Mutations in a minibinder against a PD(D/E)XK endonuclease domain protein

The target was a PD(D/E)XK endonuclease domain-containing protein from Candidatus Nitrosopelagicus sp. The site lay mostly on loops, with a few helix and strand residues, and included several lysines and histidines and a tryptophan.

Target sequence: MSEKENSKQITGNAGLFYASYQLAKRGWNVLPTSRNSKGPDLFIYSQDGKKMYKIQVKALSKHNHINPGKMDSWLMNDIIIICTNVYSNPEIYIGKPKQFTVNKHGWIQKDSYTKFKDNWKIIK

Starting binder, 86 residues: MSKKTRELLEMFYDMAKMLIPGDEGLEDDHVDYLKDVVKKLKKQKDISEGSKNVIKLVEKITAKGDKATLDEVKEAYEEAKKVLSQ

Computed backbone of the complex, before any changes:
């Protein structure tokens, strides 16, 4: 296992677990999917079972530009959570897949998603 | 230069332009993107010497991964800028 592959997995896990903690303390049941499957990283359920969301978590070591990857996988989700600064003071940005501005080369620029900071109101 | 070669160089140029104003450096997804761009550039026929220089500079970046400096990205960016202006 290369040092680079190990580091990427650690960053991804740090963001995933931080987002899961933030969701759990807000009252959600949190179910991770199996790794490397298409689509969501998490399924979450309300305590009464009436609400369910499919969530992809994008984890970054810094507040940086995002590649959504394959658009069909991105669009499978109800919610995207971006978790930045996972090794220091993590920050959370929350939007629906289509709310993110993707430039002509497929990047979501770091300043374009700042408006989604702590946007927990869309997960109710 | 071919349309495809220009498009690939522009993909690098625009990514580098996006990254250089900050001090955040490269994430793994940025490195993976650059590796793909270089792979496709190497398949192009009629690669100019300028384009070969860009490829070499970008390969140095991808070899370093997230340890690559923004100065190294800027060096490759300036070379790509020259090539694209022709």
């Amino acid at each position: 296992m290369s040092e680079k592959e190990n580091s990427k997995q650690i960053t991804g896990n740090a963001g995933l677990f931080y987002a899961s903690y933030q969701l759990a303390k807000r009252g959600w049941n949190v179910l991770p999917t199996s790794r490397n499957s298409k689509g969501p990283d998490l399924f979450i359920y309300s305590q009464d079972g009436k609400k369910m969301y499919k969530i992809q978590v994008k984890a970054l070591s810094k507040h940086n530009h995002i590649n959504p990857g394959k658009m069909d996988s991105w669009l499978m989700n109800d919610i995207i959570i971006i978790c930045t600064n996972v090794y220091s003071n993590p920050e959370i940005y929350i939007g629906k897949p289509k709310q993110f501005t993707v430039n002509k080369h497929g990047w979501i620029q770091k300043d374009s998603y700042t408006k989604f900071k702590d946007n927990w109101k869309i997960i109710k | 230069m071919s349309k495809k070669t220009r498009e690939l160089l522009e993909m690098f140029y625009d990514m580098a332009k996006m990254l250089i104003p900050g001090d955040e450096g490269l994430e793994d997804d940025h490195v993976d993107y650059l590796k793909d761009v270089v792979k496709k550039l190497k398949k192009q026929k009629d690669i100019s010497e300028g384009s070969k220089n860009v490829i070499k500079l970008v390969e140095k970046i991808t070899a370093k991964g997230d340890k690559a400096t923004l100065d190294e990205v800027k060096e490759a960016y300036e070379e790509a800028k020259k090539v694209l202006s022709q």

All structures and binding outcomes described here were computed, and none was measured in an experiment. Each mutant was compared with the parent sequence, meaning the best design up to that point.

The first mutant was E10Q+D23A+Y33F, which removed acidic groups from helix 1 and the following loop, and a hydroxyl from helix 2. The starting binder could not be placed reliably on the target, so the old residues had no assignable contacts. Predicted affinity decreased. The mutant's placement was also uncertain, leaving no structural explanation, and the starting sequence was kept.

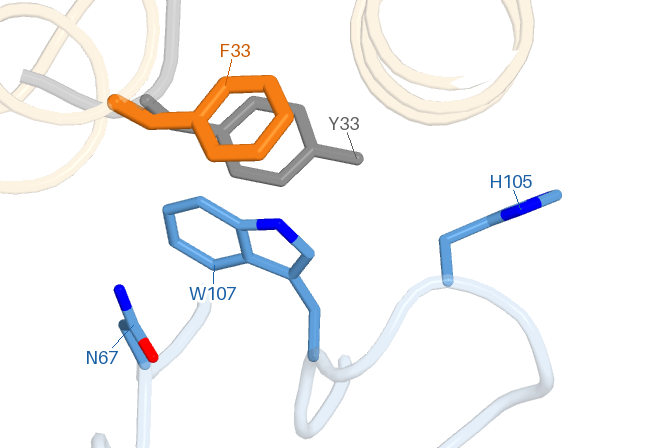
Y33F near target Asn67, His105 and Trp107, with the old side chain in gray, the new one in orange and target residues in blue. Dashes in these pictures mark polar contacts in a single prediction; only those that persist from model to model count as bonds in the text.

M11K+E27D+H30I put a lysine in helix 1, shortened a loop acid and placed a branched hydrocarbon in helix 2. Again, the old contacts were unknown. The mutations were predicted to stabilize the complex. The binder now took a defined position, with Lys11 against target His105, Asp27 against target Asn64 and Ile30 against target Trp107. Isoleucine plausibly suited the broad nonpolar face of the tryptophan, although its effect was not isolated. This mutant became the parent sequence.

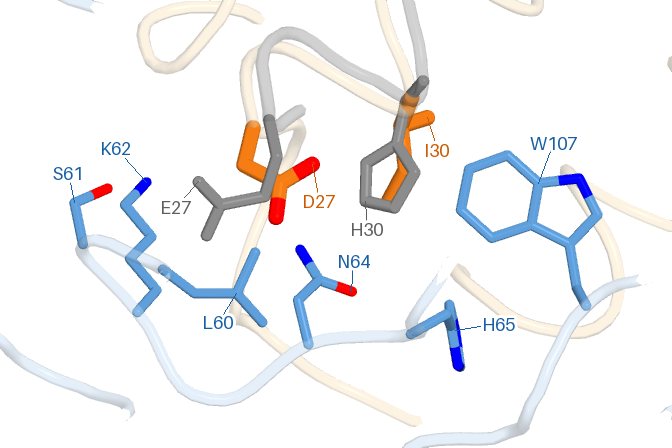
E27D and H30I with target Leu60, Ser61, Lys62, Asn64, His65 and Trp107.

D23Y+L26P altered the loop between helices 1 and 2, where Asp23 had no persistent target contact and Leu26 only grazed target Lys62. Predicted affinity increased greatly. Tyr23 found no lasting partner and Pro26 merely brushed target Asn64, but new hydrogen bonds ran from the binder backbone at Met18 to target His65, and at Pro21 and Gly22 to target Lys110. Proline restricts backbone rotation, so the loop may have been held in a shape better suited to these bonds, though either mutation could have contributed. Both were carried forward.

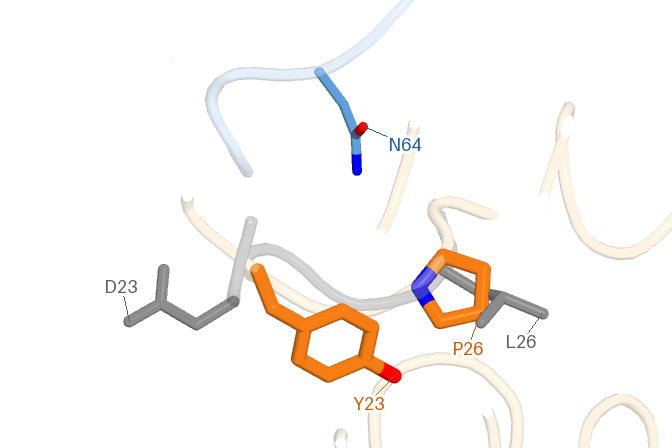
L26P and D23Y with target Asn64.

In K11Y+L19E+Y33P, all the mutations fell in helices. Lys11 had rested against target His105, Leu19 had lightly touched target Asn64 and His65, and Tyr33 had lain against target Trp107. The mutant was expected to be a much weaker binder. It had no dependable position on the target. Proline lacks the amide hydrogen that a helix needs, so Pro33 may have disrupted helix 2 while also removing an aromatic contact. The parent sequence was retained.

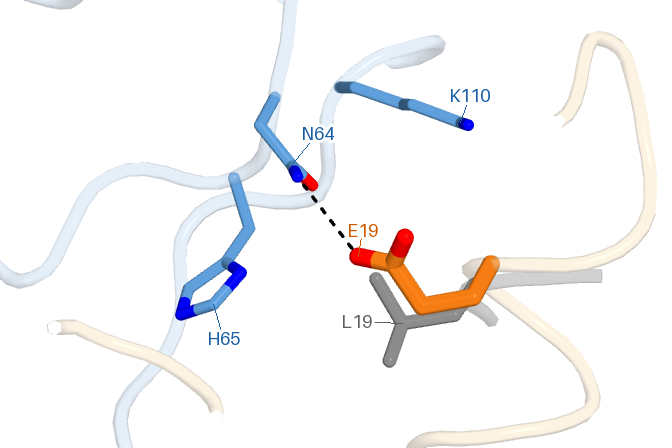
L19E with target Asn64, His65 and Lys110.

L19N+D66W made position 19 polar and put a bulky ring in a later loop. Leu19 had skimmed target Asn64 and His65, while Asp66 had sat against target Lys62 and hydrogen-bonded to it through the binder backbone. The pair was predicted to destabilize the complex severely and was dropped. No reliable binding arrangement emerged. Lost hydrophobic packing at position 19 or crowding at position 66 could have been responsible.

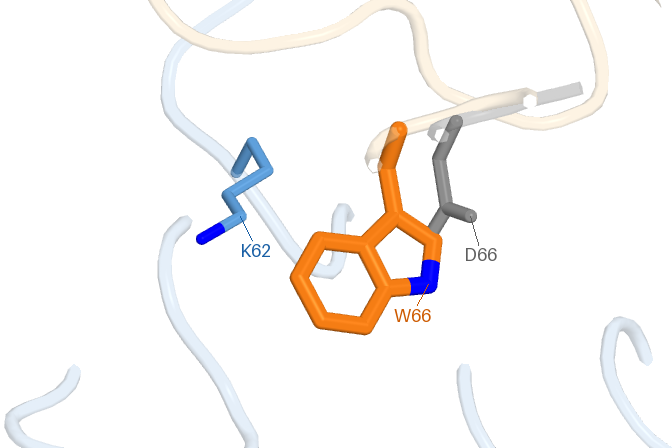
D66W with target Lys62.

P26L+I30H restored two starting residues. Pro26 had been in slight contact with target Asn64, and Ile30 had nestled against target Asn64 and Trp107. Predicted affinity decreased sharply. Leu26 grazed target Lys62, while His30 kept both of the isoleucine's partners and added a hydrogen bond to the backbone of target His65. Binder Asp27 and Asp29 also gained contacts, but the bond from the Pro21 backbone to target Lys110 disappeared. A looser loop, or the cost of burying a polar ring, may have outweighed the additions. Neither reversion was kept.

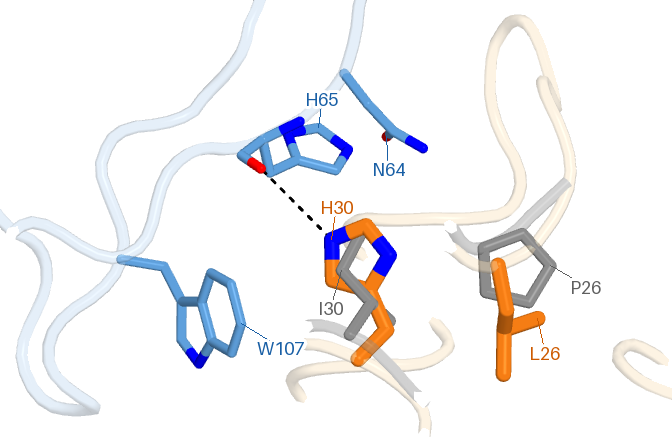
I30H and P26L with target Asn64, His65 and Trp107.

Two loop aspartates were replaced in D27L+D66E. Asp27 had made glancing contact with target Leu60, Ser61, Lys62 and Asn64, and Asp66 had held target Lys62 through packing and a backbone hydrogen bond. This combination was predicted to diminish binding greatly. The mutant could not be positioned with confidence and was set aside. Short acidic side chains may have fitted best around target Lys62, since even the charge-preserving glutamate added length.

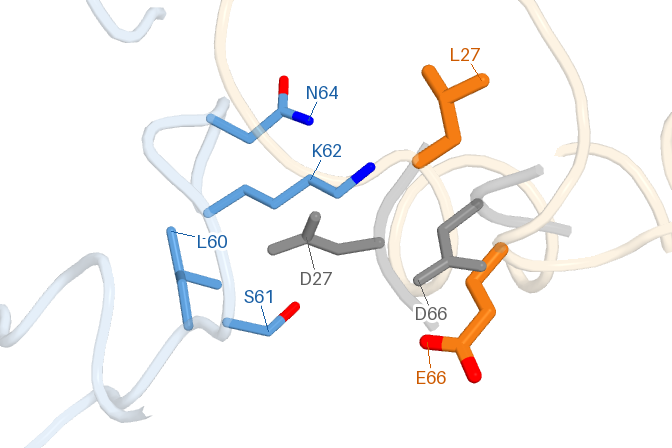
D27L and D66E, overlaid on the parent's pose, with target Leu60, Ser61, Lys62 and Asn64.

L19A+P26T changed two residues with only marginal contacts, Leu19 with target Asn64 and His65, and Pro26 with target Asn64. A much weaker binder was predicted. Ala19 brushed target His65 and Lys110, and Thr26 had no stable partner. Binder Asp28 gained contact with target Lys4, but the Met18 backbone lost its bond to target His65. This suggested that Leu19, Pro26 or both helped position the neighboring backbone, and the parent sequence stayed as it was.

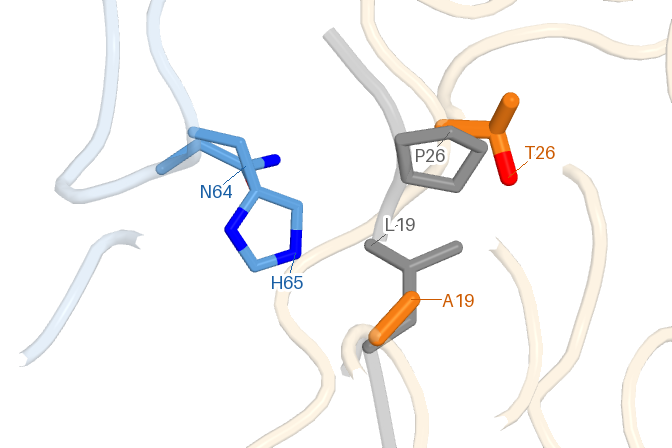
L19A and P26T with target Asn64 and His65.

E10D+D14S+L19Y was confined to helix 1. Glu10 had just reached target His105, and Leu19 had lightly met target Asn64 and His65. Asp14 had formed a salt bridge with target Lys104 and had both lain against and hydrogen-bonded to target His105. The mutations were predicted to destabilize the complex strongly and were discarded. With no trustworthy pose, the cause was uncertain, but a neutral serine could not have replaced the Asp14 salt bridge.

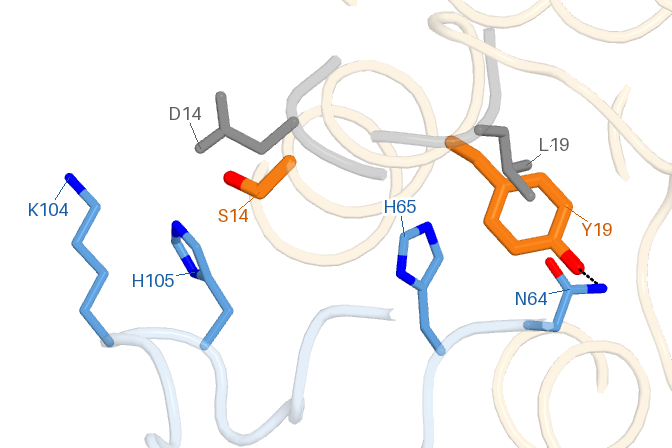
D14S and L19Y with target Asn64, His65, Lys104 and His105.

Next came M18Q+V31Y. Met18 had fitted against target His65, Trp107 and Gln109, with its backbone bonded to that histidine, while Val31 in helix 2 had grazed target Lys4. Predicted affinity fell steeply, and the mutant was not kept. Its placement was unresolved. Glutamine is similar in length to methionine, but its polar amide may have been a poor partner for the target's rings, and the larger Tyr31 may also have interfered.

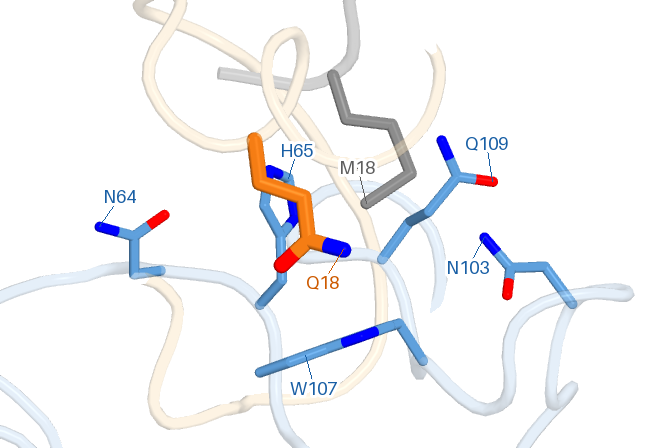
M18Q, overlaid on the parent's pose, with target Asn64, His65, Asn103, Trp107 and Gln109.

M18N+D32Q replaced the same methionine, with its contacts to target His65, Trp107 and Gln109, along with a helix 2 aspartate that had formed a salt bridge to target Lys8. The mutant was expected to bind far more weakly. Asn18 contacted only target Gln109, to which it hydrogen-bonded, and Gln32 had no lasting partner. New contacts from binder Met15 to target His65 and from the Leu19 backbone to target Lys110 apparently did not make up for the lost packing and charge pairing. The parent sequence stood.

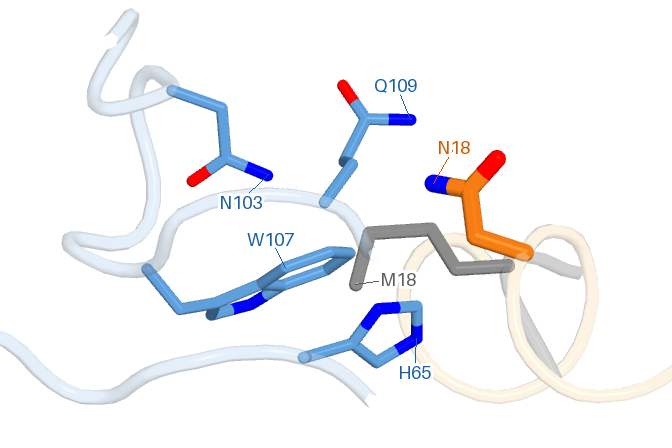
M18N with target His65, Asn103, Trp107 and Gln109.

E10Y+K11L removed adjacent charges from helix 1, where Glu10 had touched target His105 faintly and Lys11 more fully. These mutations were predicted to diminish binding. Leu11 preserved the histidine contact, while Tyr10 made no consistent contact. Binder Asp27 gained hydrogen bonds to target Ser61 and the backbone of target Lys62. The contacts did not readily explain the decline, and neither mutation was retained.

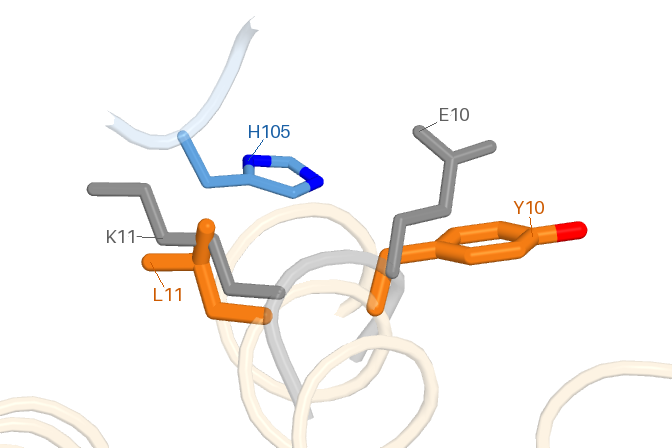
K11L and E10Y with target His105.

E10D+K35E shortened an acid in helix 1 and reversed a charge in helix 2. Glu10 had only skimmed target His105, and Lys35 had sat close to the likewise positive target Lys4. The pair was predicted to boost binding. Asp10 formed a salt bridge with target Lys104 and a hydrogen bond to target His105, Glu35 formed a salt bridge with target Lys4, and binder Asp28 gained a hydrogen bond to target Ser7. The shorter acid probably placed its carboxylate better, while the reversal turned repulsion into attraction. Their shares could not be separated, and E10D had earlier accompanied a large predicted loss alongside D14S+L19Y. This mutant became the parent sequence.

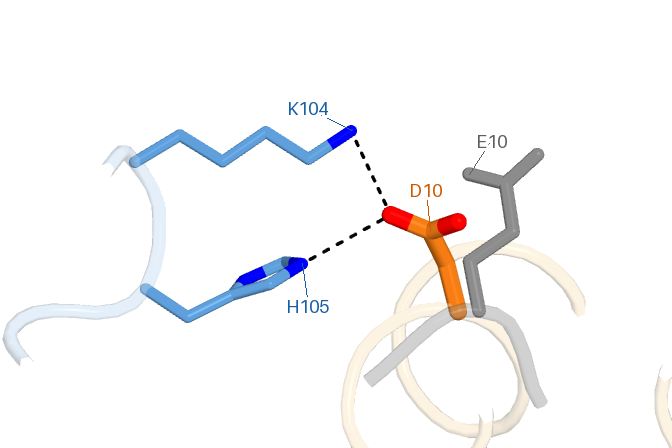
E10D with target Lys104 and His105.

M15Q+T62V changed a helix 1 methionine that had leaned on target Trp107 and a helix 3 threonine with no regular target contact. A large decrease in predicted affinity followed. The binder shifted, Gln15 lay against target His105, and Val62 remained without a partner. Binder Leu19 now engaged target His65 and Trp107, but Asp10 lost its bonds to target Lys104 and His105, and Lys11 lost its histidine contact. Met15 may have kept helix 1 in register on the tryptophan. The mutant was rejected.

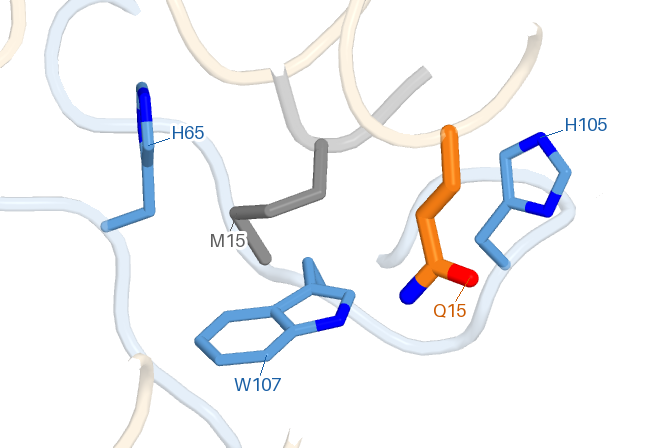
M15Q with target His65, His105 and Trp107.

D10E+M15Q combined the same glutamine with a longer acid. Asp10 had bonded to target Lys104 and His105, and Met15 had contacted target Trp107. The complex was predicted to be greatly destabilized, so the parent sequence was kept. Glu10 had no persistent partner, and Gln15 again met target His105. Binder Met18 moved from target His65 to His105, Leu19 took its place, and Lys11 lost its contact. Similar rearrangements in both mutants pointed to M15Q as a likely cause, although it was never tested alone.

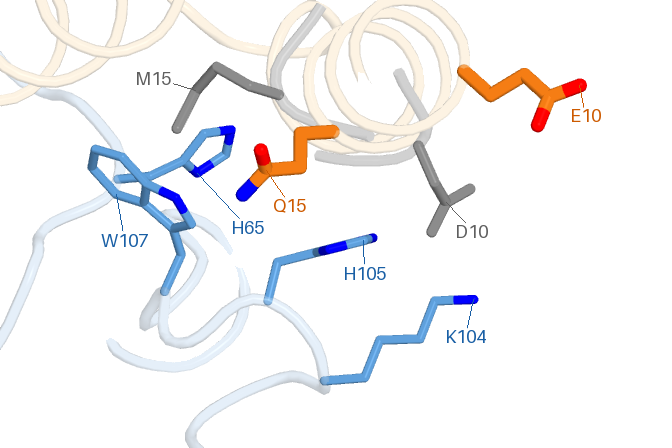
M15Q and D10E with target His65, Lys104, His105 and Trp107.

D29E+V58I+K64H lengthened a helix 2 acid that had formed a salt bridge with target Lys8, and changed two helix 3 residues that had no sustained target contact. The mutant was expected to be a far weaker binder. Glu29 lost the salt bridge and only brushed target Asn67, Ile58 and His64 gained no partners, and binder Asp66 no longer rested against target Lys62. The reach of the acid may have mattered, though indirect effects from helix 3 were also possible. These mutations were not adopted.

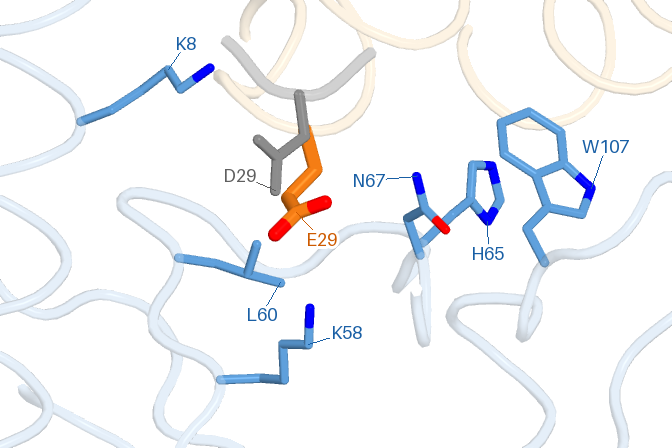
D29E with target Lys8, Lys58, Leu60, His65, Asn67 and Trp107.

The best design carried E10D+M11K+D23Y+L26P+E27D+H30I+K35E. It was expected to be a much stronger binder than the starting sequence, and its interface was modelled with confidence.

Final binder: MSKKTRELLDKFYDMAKMLIPGYEGPDDDIVDYLEDVVKKLKKQKDISEGSKNVIKLVEKITAKGDKATLDEVKEAYEEAKKVLSQ

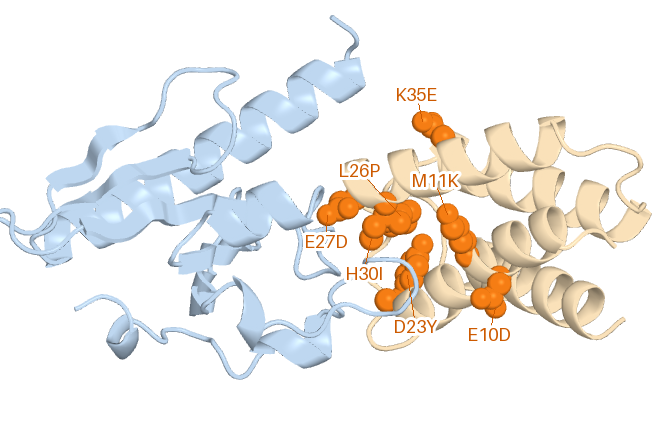
The final complex, with the target in pale blue, the binder in pale orange and side chains that differ from the start as orange spheres.

The predictions favored a hydrophobic center flanked by acids. Binder Met15, Met18, Ile30 and Tyr33 gathered around target Trp107, with Met18 also covering target His65 and Gln109. On helix 1, the short acids Asp10 and Asp14 engaged target Lys104 and His105, and Lys11 lay against that histidine. On helix 2, Asp29, Asp32 and Glu35 supplied salt bridges to the target's Lys4 and Lys8 patch, while Asp28 hydrogen-bonded to target Ser7.

The favored design also relied on backbone hydrogen bonds, from binder Met18 to target His65, Pro21 and Gly22 to target Lys110, Gly25 to target Asn64, and Glu24 and Asp66 to target Lys62. Leu19 and Pro26 appeared worth keeping despite their slight contacts, probably because they shaped the nearby backbone. Since mutations were always made in groups, these preferences remained inferences. Within that limit, the predictions argued against polar residues at binder positions 15, 18 and 30, proline within helix 2, removing or lengthening the salt-bridging aspartates, and a positive charge facing target Lys4.